Mutating a minibinder against RimP

The surface this binder covers is mainly one face of a target helix, with a small hydrophobic patch set among acidic and polar side chains and an acidic loop nearby. It belongs to a bacterial protein containing the N-terminal domain of ribosome maturation factor RimP. The binder is a helical miniprotein of 67 residues.

Target sequence: MRINFKQKELIDELINTLIKKFPEVEFIDITESPEDSESLWINVTAPNDEDKEIELRAFASDKTTDILTDYGYHILVMPTRMRIPNCLLFGE

Starting binder: SKEEEFYRYGKREIQAGARSMSVEELKEAYKILKEAEEYFEKKGDKYILKMIRINLKRAEKLLEKAQ

Modelled complex:
């Protein structure tokens, strides 16, 4: 996986801002999209509260869309949520 | 299931926007998201609707920039 210096700066700032706004959220890792190696996923734990998860997704979408329009980097925040019957979390 | 379909619709919108982009690919993603919105409005699922609308807003912003 290749991340240039500007991408790393933007990603680090996004993660810091995200955790400051949503302190219950934990950073997991950064992976390439399985369908598009040019797209990066910032994997985080999802808030347990459904309304907080929606707030997080809206906030992250706004920030990553700005990064895409301003810099051309395709970055997505991917919360892991227990919407399936088993409790599956991608954790550290 | 319907949640898996919702997730797939989100991934399609992301893929269409991630690569620059035929405008036509973005329009197709937007159309799919609008269809999902109509379905879940009838079902009354407020959580999934909010998720779809986040992706619709992103697709609209990307289409505006592409045009």
């Amino acid at each position: 996986m290749r991340i240039n210096f500007k991408q790393k700066e933007l990603i680090d700032e996004l993660i810091n801002t995200l955790i400051k706004k949503f302190p219950e959220v934990e950073f997991i890792d950064i992976t390439e999209s399985p369908e598009d190696s040019e797209s990066l996923w910032i994997n985080v734990t999802a808030p347990n509260d459904e309304d907080k998860e929606i707030e997080l997704r809206a906030f992250a979408s706004d920030k990553t869309t700005d990064i895409l329009t301003d810099y051309g980097y395709h970055i997505l925040v991917m919360p892991t949520r227990m919407r399936i019957p088993n409790c599956l979390l991608f954790g550290e | 299931s319907k949640e898996e379909e919702f997730y797939r619709y989100g991934k399609r919108e992301i893929q269409a926007g991630a690569r620059s982009m035929s405008v036509e690919e973005l329009k197709e993603a937007y159309k799919i998201l609008k269809e999902a919105e109509e379905y879940f409005e009838k079902k009354g699922d407020k959580y999934i609707l909010k998720m779809i609308r986040i992706n619709l807003k992103r697709a609209e912003k990307l289409l505006e920039k592409a045009q």

All structures and binding effects here are model predictions, and experiments might show something different.

At the start, the binder's helix 4 makes most of the contacts. Its Tyr47, Lys50, Met51 and Ile54 gather around target Ile54, Arg57 and Ala58, while its Arg58, Lys61, Leu62 and Lys65 meet the stretch from target Thr65 to Thr69. From helix 2, binder Arg19 reaches target Asp36 in the loop. Each mutant is made from the running best and compared with it.

1. Applied to this binder, K61Y is predicted to be detrimental to binding. Binder Lys61 lies against target Thr65 and forms a salt bridge with target Asp66. Tyrosine cannot supply that charge, a likely cause of the loss, though the mutant has no reliable pose to inspect.

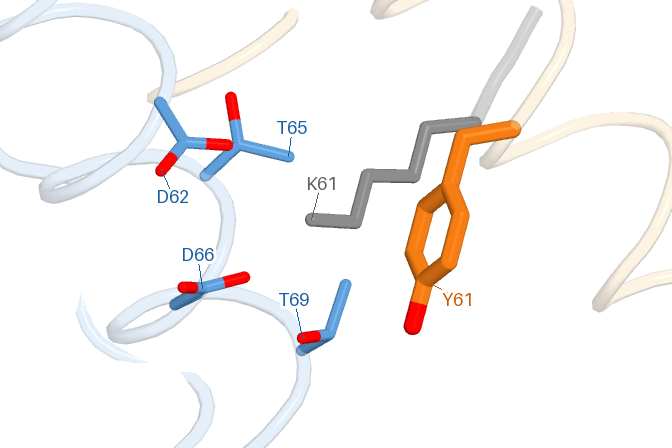
K61Y laid onto the earlier pose near target Thr65 and Asp66, with the old side chain gray, the new one orange and target residues blue. In every panel, a dashed line is a polar contact in that particular model; the description keeps to bonds found in a majority of the models.

2. Predicted affinity following K61H turns out far lower. Histidine is shorter than lysine and mostly uncharged, so it too would probably give up the bridge to target Asp66. The mutant cannot be placed with confidence, and why it suffers more than the tyrosine version is unclear.

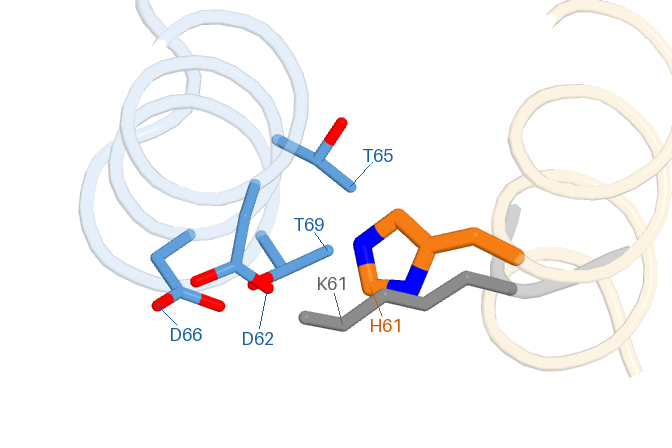
K61H laid onto the earlier pose beside target Asp62, Thr65, Asp66 and Thr69.

3. Where I14Q is made, the binder's computed affinity drops sharply. Binder Ile14, in helix 2, has no persistent target contact, yet glutamine there leaves the complex poorly defined. The effect may be indirect, with a polar group disturbing the binder's own packing.

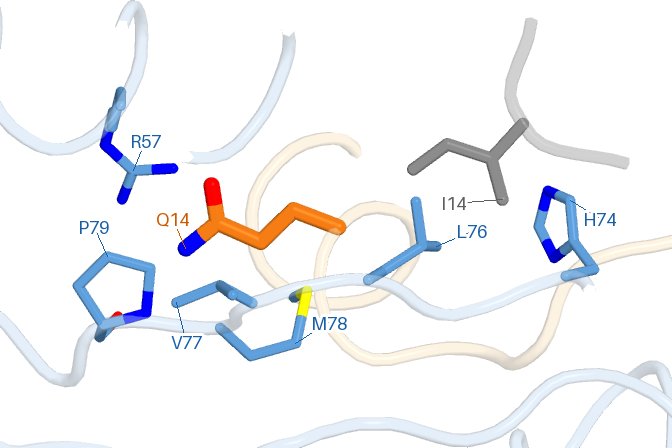
I14Q laid onto the earlier pose, with target His74, Leu76, Val77 and Met78.

4. The Y47P mutant is expected to associate much less readily than the running best. Binder Tyr47 rests on target Glu50, Glu53 and Ile54 and hydrogen-bonds to that Glu53, whereas the mutant finds no convincing placement. Proline removes the aromatic ring and may also distort helix 4.

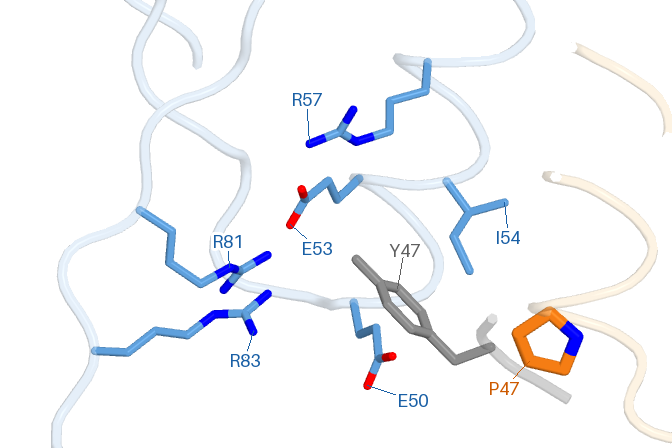
Y47P with target Glu50, Glu53, Ile54 and Arg57.

5. I14E is predicted to be very harmful to binding. As with glutamine, there is no direct contact to lose and no dependable complex afterward. Together the two results suggest that binder position 14 needs a hydrophobic side chain.

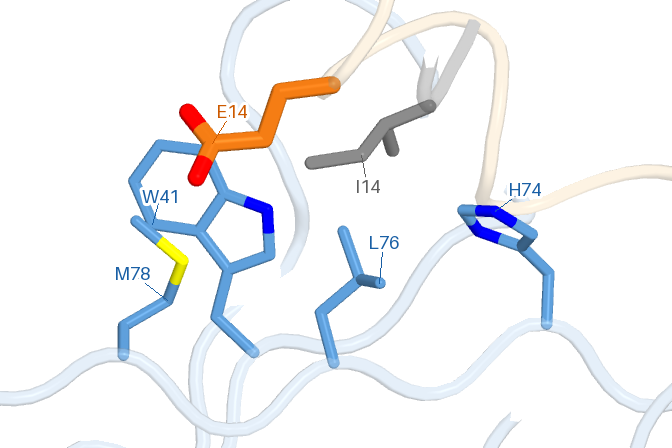
I14E laid onto the earlier pose, with target Trp41, His74, Leu76 and Met78.

6. Modelled affinity after R58L comes out far lower. Binder Arg58 both leans on target Thr65 and hydrogen-bonds to it. Leucine has neither the reach nor a side-chain donor, which may be why the docking becomes uncertain.

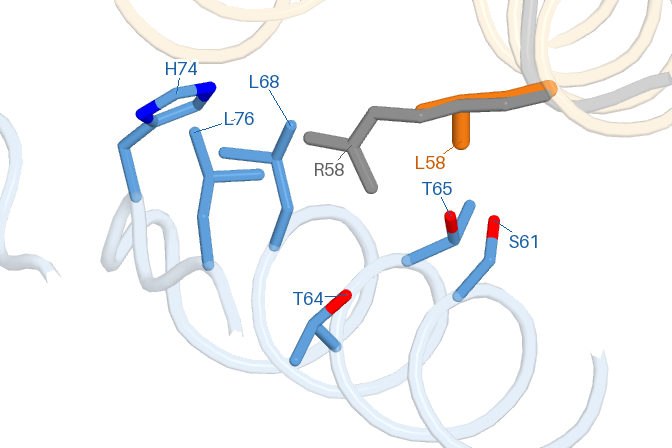
R58L laid onto the earlier pose near target Ser61, Thr64, Thr65 and Leu68.

7. With R58E, predicted affinity falls steeply. No trustworthy pose emerges, but glutamate would replace the donor to target Thr65 with a negative charge facing an already acidic surface. Both substitutions point to a need for arginine's length, donors or positive charge.

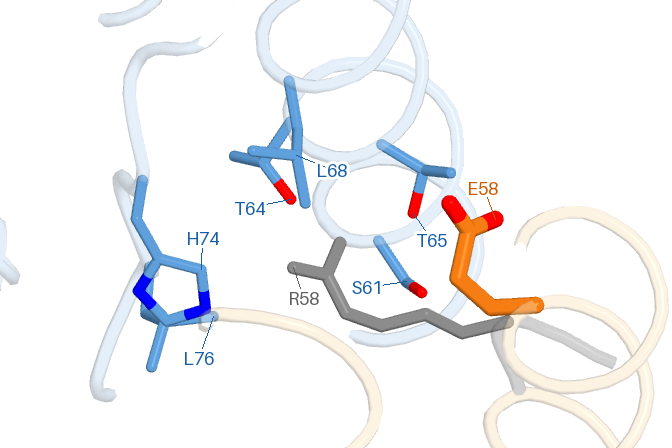
R58E laid onto the earlier pose near target Thr64, Thr65 and Leu68.

8. The R12F mutant is predicted to associate more readily than the running best, and takes its place. Neither Arg12 nor Phe12, in the binder's helix 2, touches the target consistently at this stage, but the binder shifts its pose. The ring may favor a different seating, although no direct contact explains the gain.

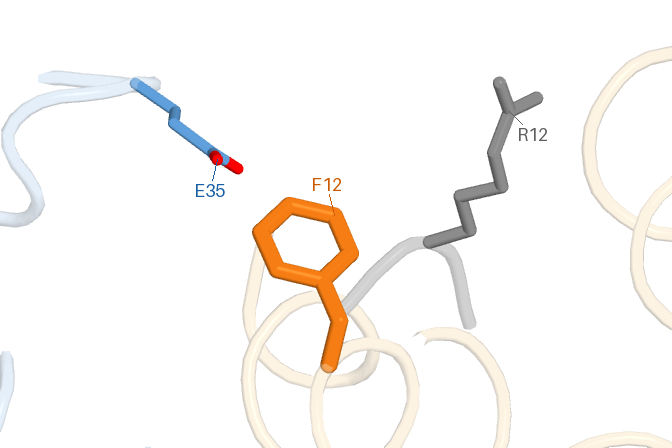
R12F near target Glu35, with the old binder laid onto the new pose.

9. Applied to the Phe12 binder, Y47H is computed to be unfavorable for binding. In the shifted pose, binder Tyr47 still covers target Glu50 and Ile54, while the histidine mutant has no well-defined position. A smaller, more polar ring probably covers this patch less well.

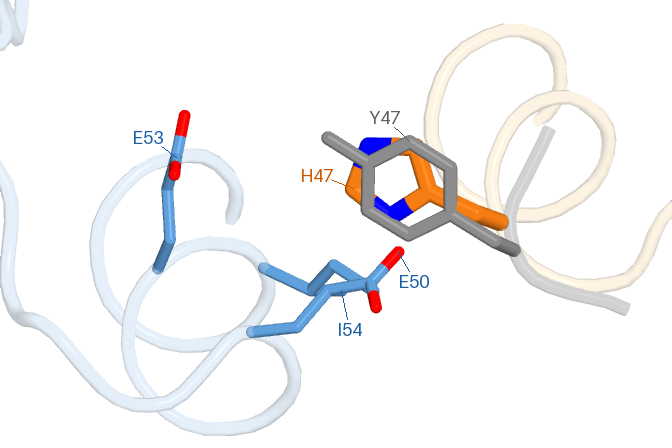
Y47H with target Glu50, Glu53 and Ile54.

10. Expected affinity following M51Y is lower. Binder Met51 fits against target Ile54 and Arg57, and a rigid, bulky ring may not fit where the flexible methionine does. The mutant's geometry is too uncertain to confirm this.

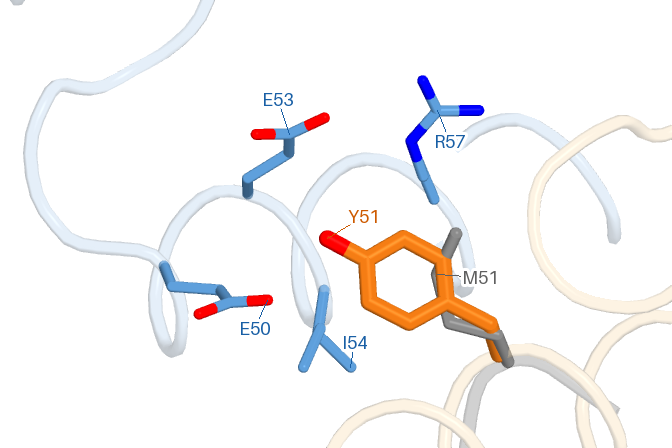
M51Y with target Glu50, Glu53, Ile54 and Arg57.

11. Where K50A is made, modelled affinity climbs, and the mutation is carried forward. Binder Ala50 touches target Ile54 just as Lys50 did. Alanine plausibly keeps the useful contact while stabilizing the helix and removing a flexible, charged chain from beside a hydrophobic residue.

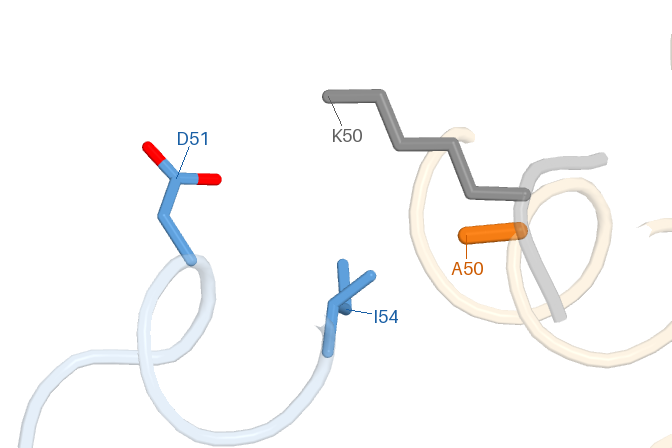
K50A beside target Asp51 and Ile54.

12. The Y47W mutant is expected to bind more readily than the running best, and replaces it. In the Ala50 design, binder Tyr47 contacts target Glu50, Glu53 and Ile54, again with a hydrogen bond to Glu53. Tryptophan loses that bond but keeps the packing and extends it to target Arg57, so broad coverage seems to matter more here.

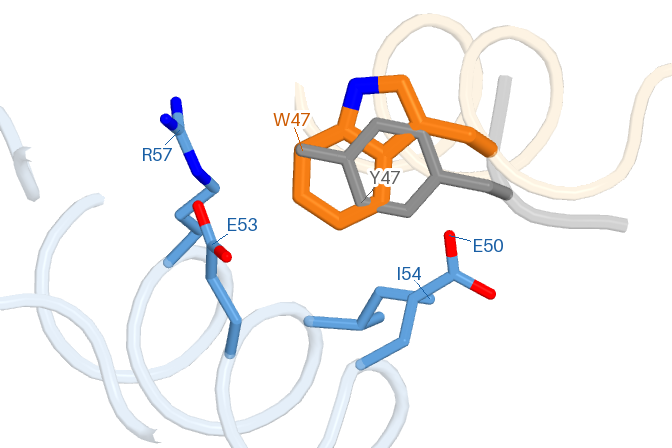
Y47W with target Glu50, Glu53, Ile54 and Arg57.

13. I14F is predicted to be beneficial for binding and is kept. Binder Phe14 makes no lasting target contact, any more than Ile14 did. Elsewhere, however, binder Phe12 now meets target Met78, and binder Arg19 regains its salt bridge to target Asp36. A larger hydrophobic residue may adjust how helix 2 is presented, which fits the poor showing of glutamine and glutamate.

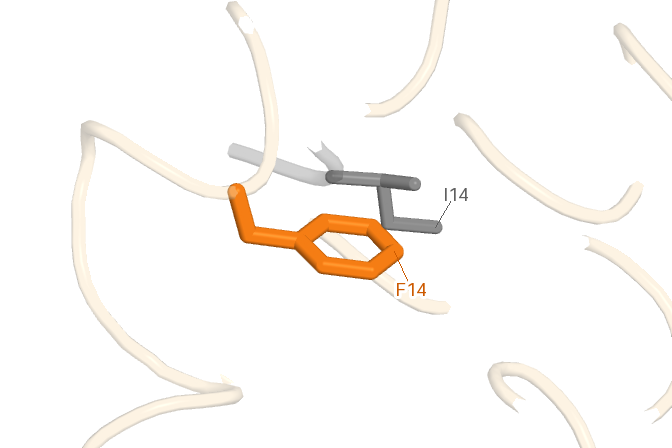
I14F with the old binder laid onto the new pose and no target residue near enough to draw.

14. Computed affinity after R19L turns out lower. Binder Arg19 forms salt bridges with target Asp36 and Glu38, lies against target Leu68 and His74, and hydrogen-bonds to that histidine. Leucine offers only packing, on target His74 and Leu76. A new hydrogen bond from binder Arg58 to target Thr64 apparently does not repay the lost charge pairing.

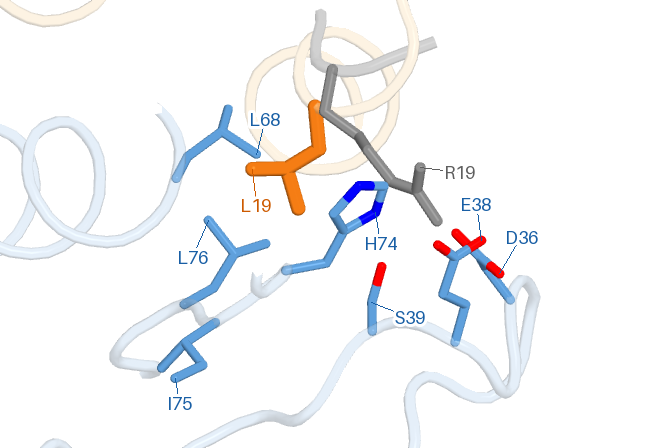
R19L among target Asp36, Glu38, Leu68, His74 and Leu76.

15. With A50I, the binder's predicted affinity plunges. Binder Ile50 still touches target Ile54, but binder Trp47 loses its contact with target Arg57. The branched side chain may prop this end of the interface apart, consistent with alanine also outperforming lysine.

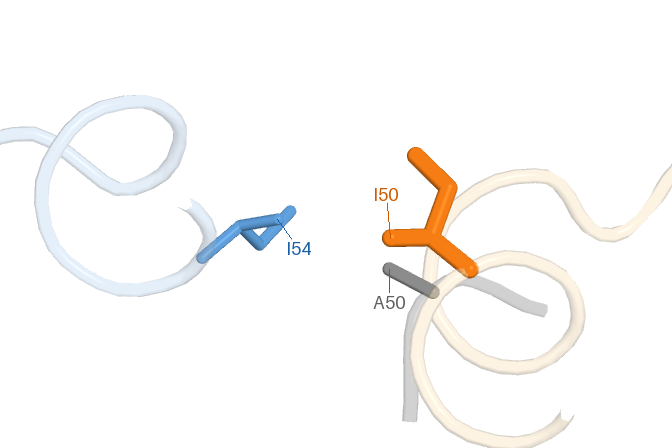
A50I beside target Ile54.

16. The A18M mutant is modelled as associating more readily, and becomes the running best. Neither side chain at this helix 2 position holds a target contact, but binder Lys57, over in helix 4, gains a salt bridge with target Asp62. Methionine might alter packing within the binder, though the contacts do not establish the link.

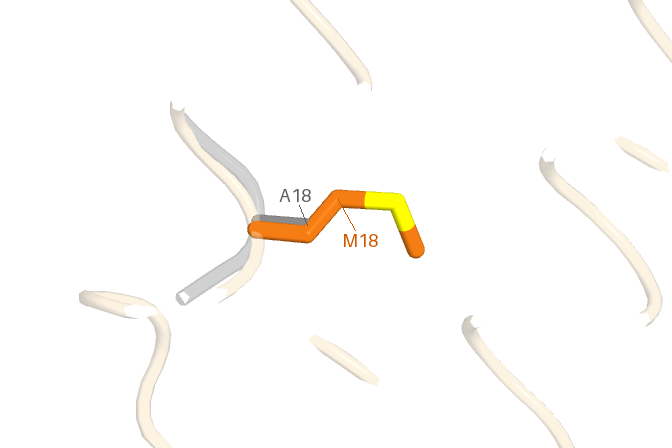
A18M, with no target residue close enough to be shown.

17. Applied to this binder, L62I is predicted to be roughly neutral for binding, so leucine stays. Binder Leu62 contacts target Thr65 and Leu68, while isoleucine retains only the latter. The hydrophobic contact with target Leu68 is probably the one that counts.

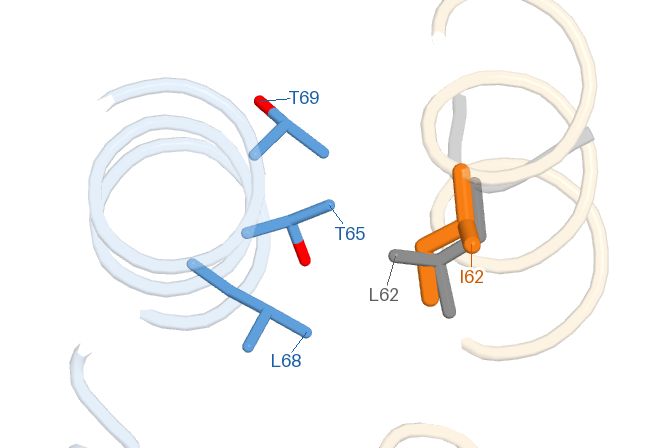
L62I with target Thr65, Leu68 and Thr69.

18. Predicted affinity following W47K is lower. Binder Lys47 forms a salt bridge with target Glu50 but gives up tryptophan's packing across target Glu50, Glu53, Ile54 and Arg57. Despite the nearby acids, this site appears to value a large ring over a complementary charge.

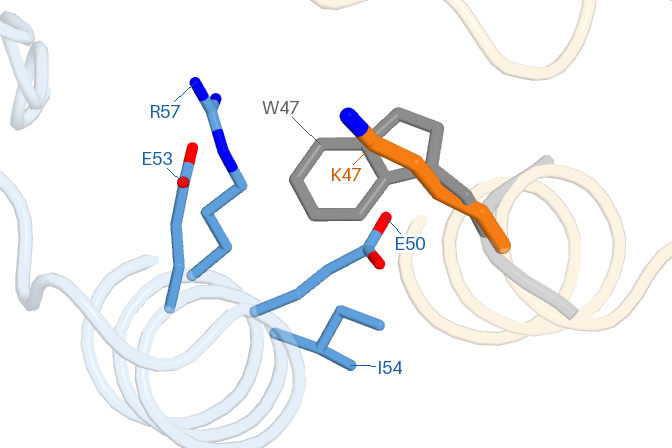
W47K with target Glu50, Glu53, Ile54 and Arg57.

19. Where R19K is made, computed affinity is essentially preserved, and the running best keeps its arginine. Binder Lys19 maintains the salt bridge to target Asp36 and the packing against target Leu68 and His74, losing only the hydrogen bond to the histidine. Set beside R19L, this suggests that a positive charge on a long side chain is the main requirement.

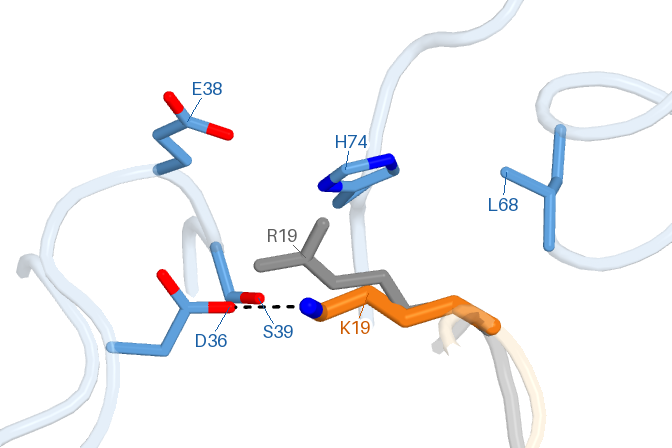
R19K among target Asp36, Glu38, Leu68 and His74.

The best design overall is R12F+I14F+A18M+Y47W+K50A. It is predicted to bind far better than the starting binder, and its interface is modelled with confidence.

Final binder: SKEEEFYRYGKFEFQAGMRSMSVEELKEAYKILKEAEEYFEKKGDKWILAMIRINLKRAEKLLEKAQ

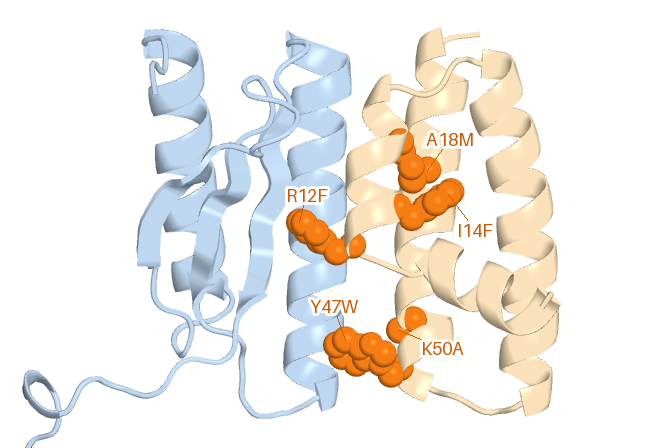
The final complex, with the target pale blue, the binder pale orange and the side chains of R12F+I14F+A18M+Y47W+K50A as orange spheres.

Around target Ile54 and Arg57, the predictions favor close, largely hydrophobic packing: a broad aromatic at binder position 47, with tryptophan the best tried, a small residue at 50, and methionine over tyrosine at 51. The binder's own Ile54, never mutated, completes this patch against target Arg57 and Ala58.

Farther along the target helix, they favor long, basic side chains. Binder Arg58 hydrogen-bonds to target Thr65, and binder Lys61 pairs with target Asp62 and Asp66, while either leucine or isoleucine at binder position 62 serves to cover target Leu68. Binder Lys46, Lys57 and Lys65 add polar contacts to target Asp51, Asp62 and Thr69 respectively, though their contributions are untested.

On helix 2, the predictions favor arginine or lysine at binder position 19 for the target's acidic loop, and phenylalanine at 12, which in the final model lies on the target's strand residues Trp41, Leu76, Val77 and Met78. Binder Phe14 and Met18 appear to help indirectly. The choices to avoid in the binder, on these predictions, are polar residues at 14, proline, histidine or lysine at 47, branched bulk at 50, and loss of the positive charge at 19, 58 or 61.